Mutating a nanobody against a plant 14-3-3 protein

Our target was 14-3-3-like protein GF14 iota isoform X1, from Camelina sativa: MSSSGSDKERETFVYMTKLSEQAERYDEMVETMKKVARVNSELTVEERNRLSVGYKNVIRARRASWKIMSSIKQNEECKGNESNVKHIKGYRQKVEDELANICQDILKPH

We began with this nanobody, numbered sequentially along its chain: QVQLVESGGGLVQAEGSLRLSCLVSGDPVDLLYIGWYRQAPGKQREFVARILDNGGIEYADSVRGRFTISKDNSKKTLYLQMGSLQPEDTAVYYCRLVGDLPYWGQGTQVTVSS

The two are predicted to dock like this:
């Protein structure tokens, strides 16, 4: 009878994933969908598609951030603000590192 | 699937020049940038130069004025023209493409002798 509590917990995580998708909170959506996978080793086709949608949106947000940082960097370079350029480079690198980590998550076998 | 193949590395004397090439096979999706990194023995891989999707070009301070990055889209090839080479430029040079996924080449050795 231990699977009844696990099934209910899984259903809650699936529901929360749907809510986070509707709320456009994609980082949370991906993390909650990973919890579904930990409760059960096999995701349904729909669940795998939802995880993929979550990852695509998380990646899109990071790519947008990277492009914004690049535009700000160029503007600060034109102004000669070298200290700010250094800060922007550091922040953009953090975003690029997050992108790399997300891409590694996608390539992992489940 | 994107693949990157570097070529043009070798042994060159200080103050010499080399041109590196990176052949891009496949069709990268949503290109962010393409560029060059290098890794000297015992050091971490470091940025050298890149071309952004909007055409903007960036150089590391250590190579600005000596290296020129360019590309030929018809040949799907990225270039790094390296001039005024110094022993400190000795490294494995890697092509890097970041699109919807990141890619590395296998690298090409550049050795600058004094």
């Amino acid at each position: 009878m231990s699977s009844s509590g696990s099934d209910k917990e899984r259903e809650t995580f699936v529901y929360m994933t749907k809510l986070s998708e509707q709320a456009e909170r994609y980082d949370e959506m991906v993390e909650t969908m990973k919890k579904v996978a930990r409760v059960n080793s096999e995701l349904t086709v729909e669940e795998r598609n939802r995880l993929s949608v979550g990852y695509k949106n998380v990646i899109r947000a990071r790519r947008a951030s990277w492009k914004i940082m690049s535009s700000i960097k160029q503007n600060e370079e034109c102004k000669g603000n070298e200290s700010n350029v250094k800060h922007i480079k550091g922040y953009r690198q953090k975003v690029e590192d997050e992108l790399a980590n997300i891409c590694q998550d996608i390539l992992k076998p489940h | 699937q994107v693949q990157l193949v570097e070529s043009g590395g070798g042994l060159v004397q200080a103050e010499g020049s080399l041109r590196l090439s990176c052949l891009v096979s496949g069709d990268p999706v949503d290109l962010l940038y393409i560029g060059w990194y290098r890794q000297a023995p015992g050091k971490q891989r470091e940025f050298v130069a890149r071309i952004l999707d909007n055409g903007g070009i960036e150089y590391a301070d250590s190579v600005r004025g000596r290296f020129t990055i360019s590309k030929d889209n018809s040949k799907k090839t990225l270039y790094l023209q390296m001039g005024s080479l110094q022993p400190e430029d000795t490294a494995v040079y890697y092509c890097r493409l970041v699109g919807d996924l990141p890619y590395w080449g296998q690298g090409t050795q550049v050795t600058v002798s004094s």

Every structure and effect here came from computed predictions of the interface, and none was measured.

The first variant, containing p.Leu52Arg and p.Gly99Pro, was predicted to bind much more loosely than the starting design. Leu52, in CDR2, had rested against target Trp66, and the backbone of Gly99, in CDR3, had hydrogen-bonded to target Arg63. Now no reliable binding mode emerged. Either the added charge or the stiffened loop could have been responsible.

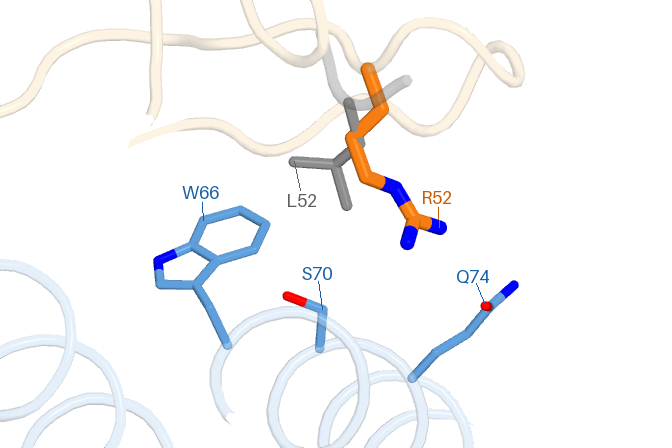
Mutation p.Leu52Arg is overlaid on the earlier pose near target Trp66, Ser70 and Gln74, with the old side chain gray, the new one orange and target residues blue. In every panel, a dashed line is a polar contact in that particular model; the discussion ignores those that don't recur across predictions.

Next, p.Leu32Arg left the predicted hold on the target far looser. Leu32, in CDR1, had nestled among target Arg63, Trp66 and Lys67. With arginine there, the binder could not be placed with confidence, perhaps because a positive charge sat poorly between two others.

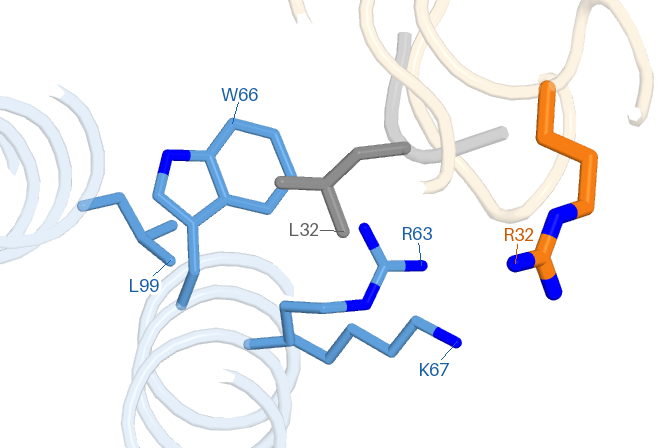
Mutation p.Leu32Arg is overlaid on the earlier pose near target Arg63, Trp66, Lys67 and Leu99.

Bearing p.Asp53Tyr, the binder was predicted to bind more strongly. This CDR2 position traded a salt bridge with target Lys67 for packing against both Lys67 and Trp66. An aromatic ring can lie along a lysine's hydrocarbon stem, and that apparently outweighed an exposed charge pair. This variant became the running best.

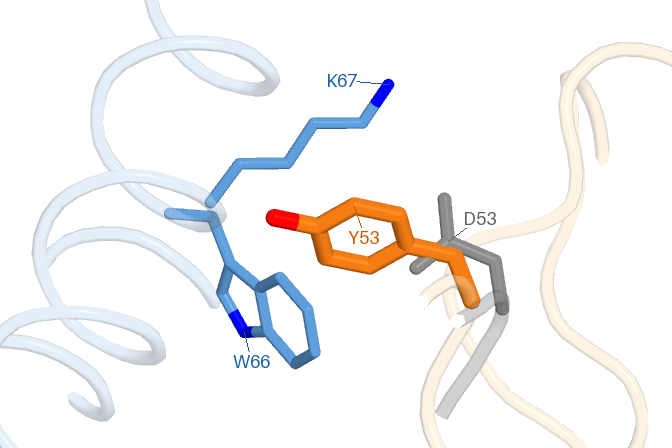
Mutation p.Asp53Tyr is shown with target Trp66 and Lys67.

So, p.Leu32Glu with p.Tyr33Phe versus the running best: the variant was predicted to bind far more weakly. Both CDR1 residues had touched target Trp66, and the new pair gave no dependable pose. Glutamate might have disrupted leucine's nonpolar packing despite the positive charges nearby, but this variant could not separate the two mutations.

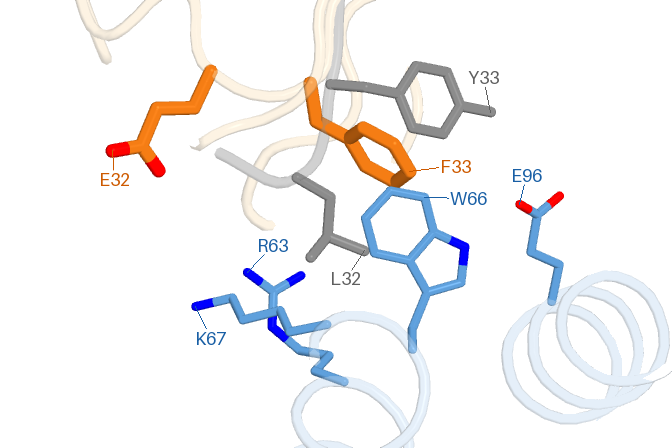
Mutations p.Leu32Glu and p.Tyr33Phe are overlaid on the earlier pose near target Arg63, Trp66, Lys67 and Glu96.

For the target, p.Glu58Gln was computed to be strongly unfavorable. Glu58, in CDR2, had formed salt bridges with target Lys73 and Arg92. Glutamine kept nearly the same shape without the charge, yet the binding mode became uncertain, suggesting that the charge mattered.

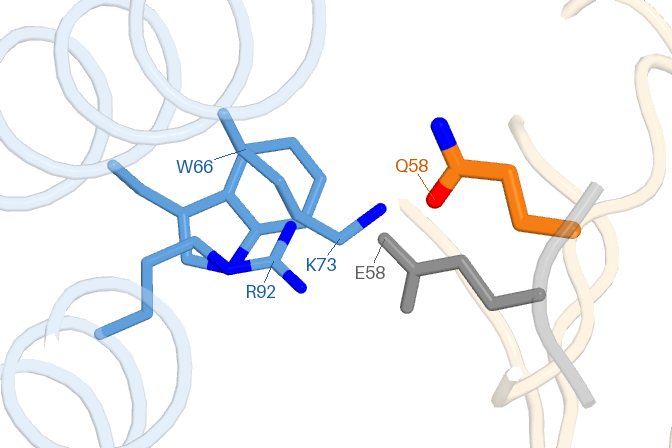
Mutation p.Glu58Gln is shown with target Trp66, Lys73 and Arg92.

We set the p.Glu58Pro variant against the running best, and its predicted binding was far inferior. Proline could make neither salt bridge and may also have distorted the strand. Again, no convincing complex appeared.

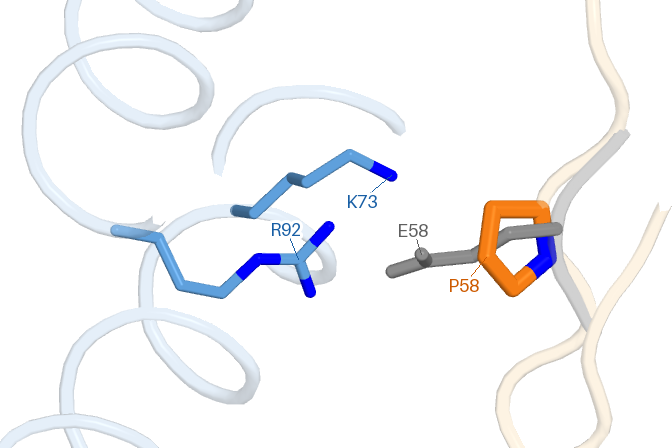
Mutation p.Glu58Pro is overlaid on the earlier pose near target Lys73 and Arg92.

The sequence containing p.Leu32Ile and p.Arg50Ser was predicted to bind much more loosely. In the running best, Arg50 of CDR2 formed a salt bridge with target Glu96, although it also lay near the like-charged target Arg92. Serine removed that charge, while isoleucine moved the branch point of the side chain beside target Trp66. The pose became unreliable, and either mutation could have been the cause.

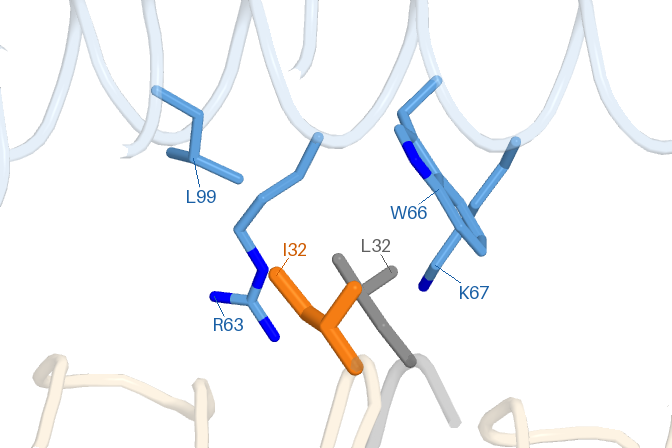
Mutation p.Leu32Ile is shown with target Arg63, Trp66, Lys67 and Leu99.

Then p.Leu52Phe left the modelled hold far looser. Leucine had packed against target Trp66, whereas phenylalanine gave no trustworthy arrangement. Both are hydrophobic, so size or shape was probably the difficulty.

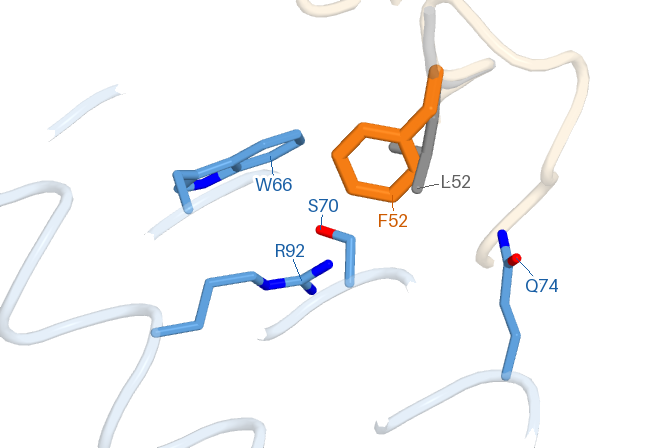
Mutation p.Leu52Phe is overlaid on the earlier pose near target Trp66, Ser70, Gln74 and Arg92.

Bearing p.Asp100Trp and p.Pro102Glu in CDR3, the binder was predicted to bind more strongly. Asp100 had only grazed target Arg63, but tryptophan spread across target Lys56, Ile59, Arg60 and Arg63, where isoleucine and the long basic side chains offered nonpolar surface. Pro102 had made no lasting contact; now Glu102 and its neighbor Leu101 both met target Cys103. Binder Asn54 lost a hydrogen bond to target Gln74. The broader packing plausibly explained the gain, though neither mutation was isolated. Both joined Tyr53 in the running best.

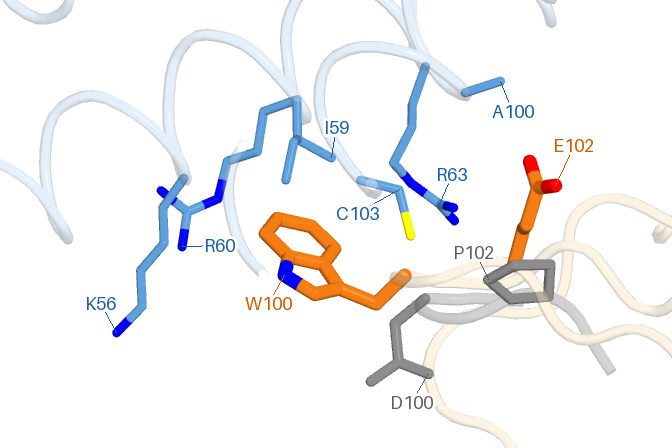
Mutations p.Asp100Trp and p.Pro102Glu are shown with target Lys56, Ile59, Arg60, Arg63, Ala100 and Cys103.

So, p.Val98Leu versus the running best: predicted binding was far weaker, with no credible pose. Val98, in CDR3, had made no consistent contact with the target, so the contacts did not explain this. It may have helped shape the loop.

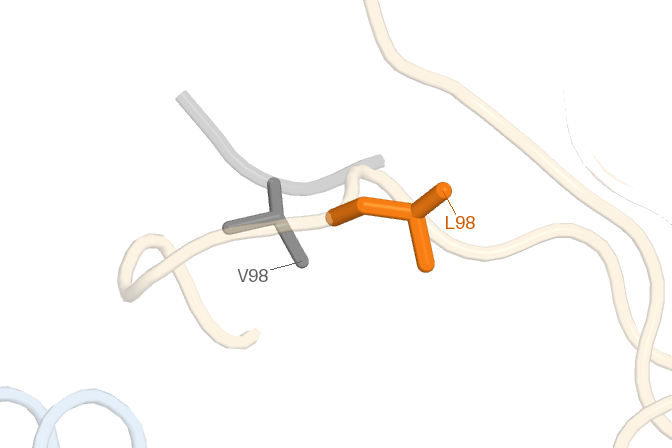
Mutation p.Val98Leu is overlaid on the earlier pose, with no target residue close enough to draw.

The mutation p.Asp30Gly had essentially no computed effect on binding. This CDR1 position hydrogen-bonded to target Arg63 through its backbone, and glycine did the same, so the side chain seemed dispensable. The running best kept Asp30.

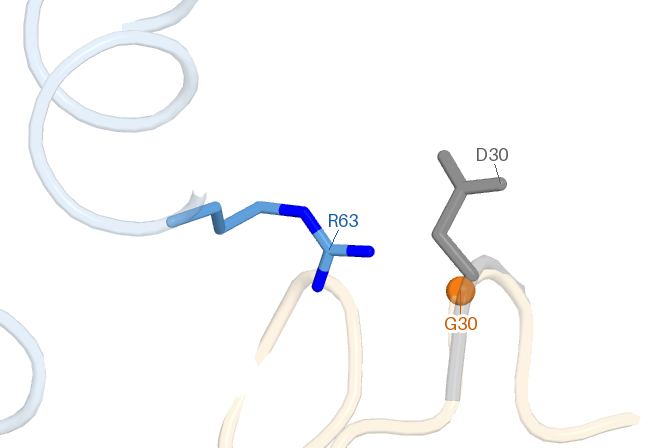
Mutation p.Asp30Gly is shown with target Arg63.

Against the running best, the p.Arg50Pro variant showed far inferior predicted binding. The salt bridge to target Glu96 vanished, proline found no stable contact, and the binder shifted. Any relief from repulsion by target Arg92 apparently failed to make up for the lost bridge or for strain in the backbone.

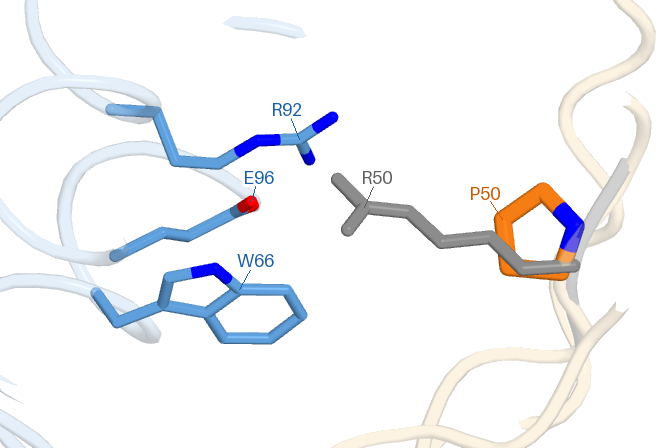
Mutation p.Arg50Pro is shown with target Trp66, Arg92 and Glu96.

The sequence containing p.Leu52Trp and p.Tyr53Arg was predicted to bind much more loosely. Both original residues had leaned on target Trp66, and Tyr53 on target Lys67 too. Their replacements gave no settled pose. Crowding at 52 would fit the earlier substitutions there, but repulsion between Arg53 and target Lys67 was also possible.

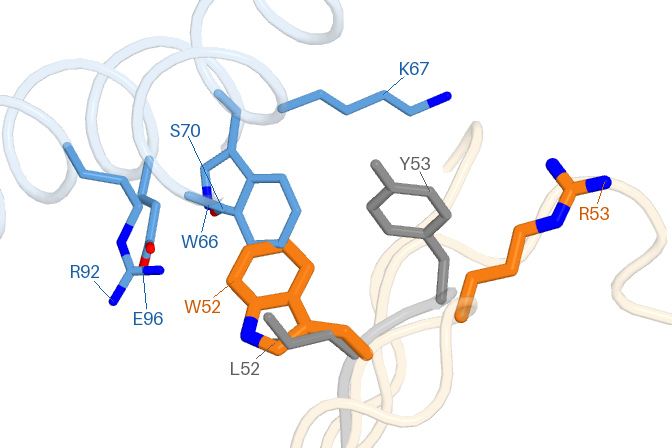
Mutations p.Leu52Trp and p.Tyr53Arg are overlaid on the earlier pose near target Trp66, Lys67, Ser70, Arg92 and Glu96.

Together, p.Tyr53Asp and p.Glu102Pro, which restored two starting residues, left the predicted hold looser. Asp53 regained its salt bridge with target Lys67 but gave up the packing on target Trp66, while Pro102 still touched target Cys103. Target Glu96 lost its bridge to binder Arg50 and instead packed and hydrogen-bonded with binder Tyr33. The result fitted the earlier preference for tyrosine at 53, without settling what Glu102 contributed.

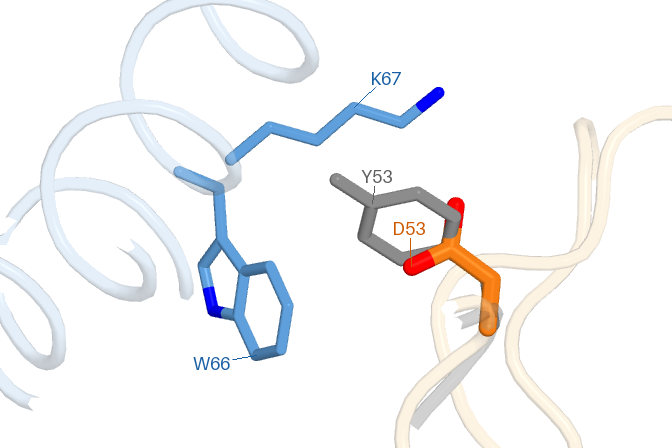
Mutation p.Tyr53Asp is shown with target Trp66 and Lys67.

Bearing p.Arg50Tyr, the binder was predicted to bind far less strongly, and its placement was uncertain. Tyrosine, like serine and proline before it, could not form the salt bridge with target Glu96, which pointed to a need for the positive charge.

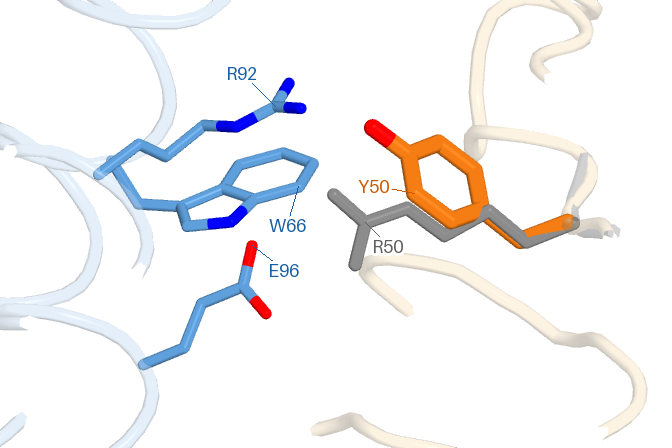
Mutation p.Arg50Tyr is overlaid on the earlier pose near target Trp66, Arg92 and Glu96.

So, p.Arg50Tyr with p.Glu58Trp versus the running best: the variant was predicted to bind far more weakly. Two rings replaced the charges that had paired with target Glu96, Lys73 and Arg92, and no reliable complex remained. Aromatic bulk seemed a poor substitute on this charged patch.

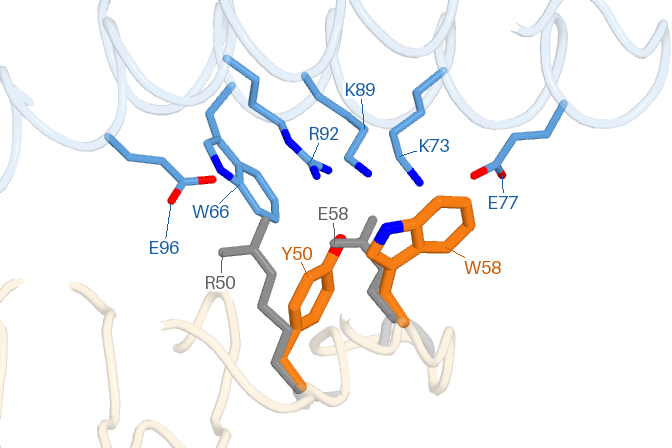
Mutations p.Arg50Tyr and p.Glu58Trp are overlaid on the earlier pose near target Trp66, Lys73, Glu77, Lys89, Arg92 and Glu96.

The mutation p.Leu32Phe was computed to be strongly unfavorable. The ring still touched target Arg63 and Trp66 but lost target Lys67. Binder Leu101 picked up target Ile106, yet binder Tyr33, Glu58 and Trp100 parted from target Trp66, Lys73 and Arg63, respectively. The larger side chain seemed to have disturbed the fit across the interface.

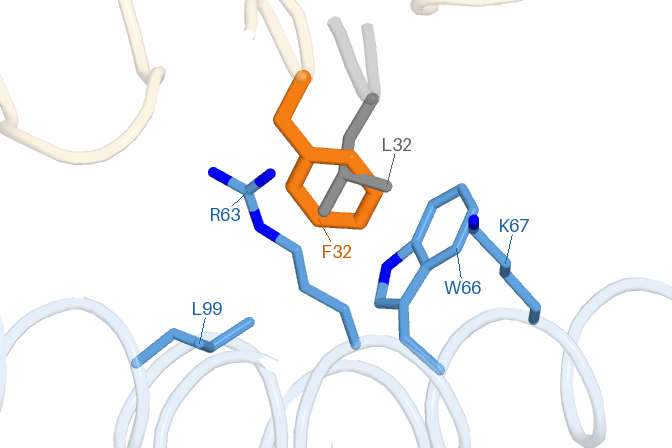
Mutation p.Leu32Phe is shown with target Arg63, Trp66, Lys67 and Leu99.

We set the p.Tyr33Phe variant against the running best, and its predicted binding was superior. The ring packed against target Trp66 with or without its hydroxyl, so the contacts did not explain the gain. Perhaps the hydroxyl, no longer bonded to target Glu96 in the running best, had been costly to bury. In hindsight, Glu32 was the likelier culprit in the earlier pairing, although the background differed. Phe33 was carried forward.

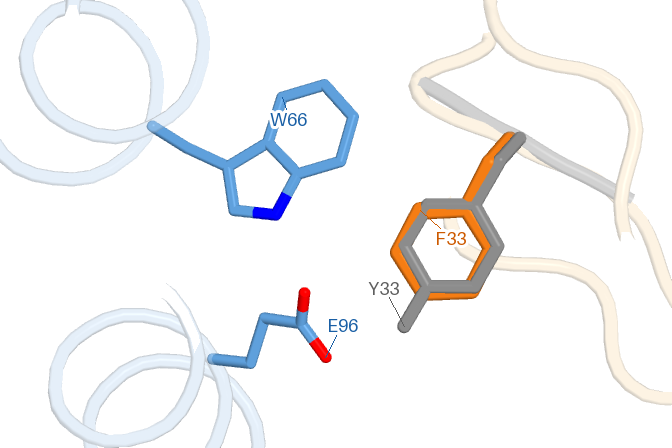
Mutation p.Tyr33Phe is shown with target Trp66 and Glu96.

The best design overall thus carried p.Tyr33Phe, p.Asp53Tyr, p.Asp100Trp and p.Pro102Glu. It was predicted to bind far better than the starting design, with moderate confidence in its interface.

Its sequence was: QVQLVESGGGLVQAEGSLRLSCLVSGDPVDLLFIGWYRQAPGKQREFVARILYNGGIEYADSVRGRFTISKDNSKKTLYLQMGSLQPEDTAVYYCRLVGWLEYWGQGTQVTVSS

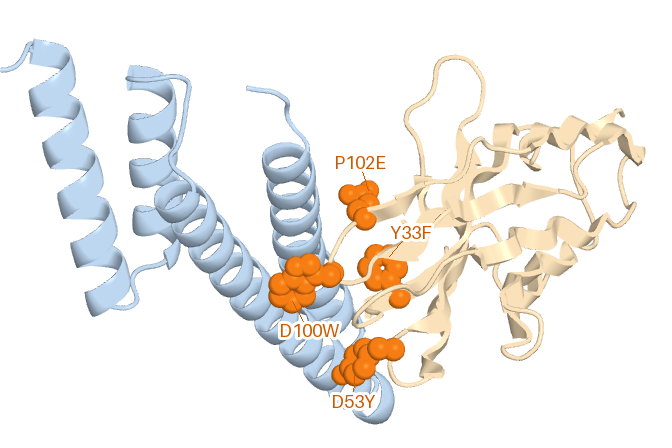
The whole final complex is shown with the target pale blue, the binder pale orange and the side chains that differ from the start as orange spheres.

What, then, did this target want? On its helical surface, the predictions favored a close hydrophobic fit around Trp66, with leucines at binder positions 32 and 52, phenylalanine at 33 and tyrosine at 53. Beside that, they favored paired charges: binder Arg50 with target Glu96, and binder Glu58 with target Lys73 and Arg92. Target Arg63 took backbone hydrogen bonds from binder positions 30 and 99. In CDR3, the favored combination put Trp100 across target Lys56, Ile59, Arg60 and Arg63, with Leu101 and Glu102 against target Cys103.

The predictions argued against adding bulk or charge at binder positions 32 and 52, removing the charge at 50 or 58, and swapping Val98 for leucine. Although the site was rich in lysine and arginine, an acid was not always preferred: the best modelled binder met some of those residues with a charge and others with a ring.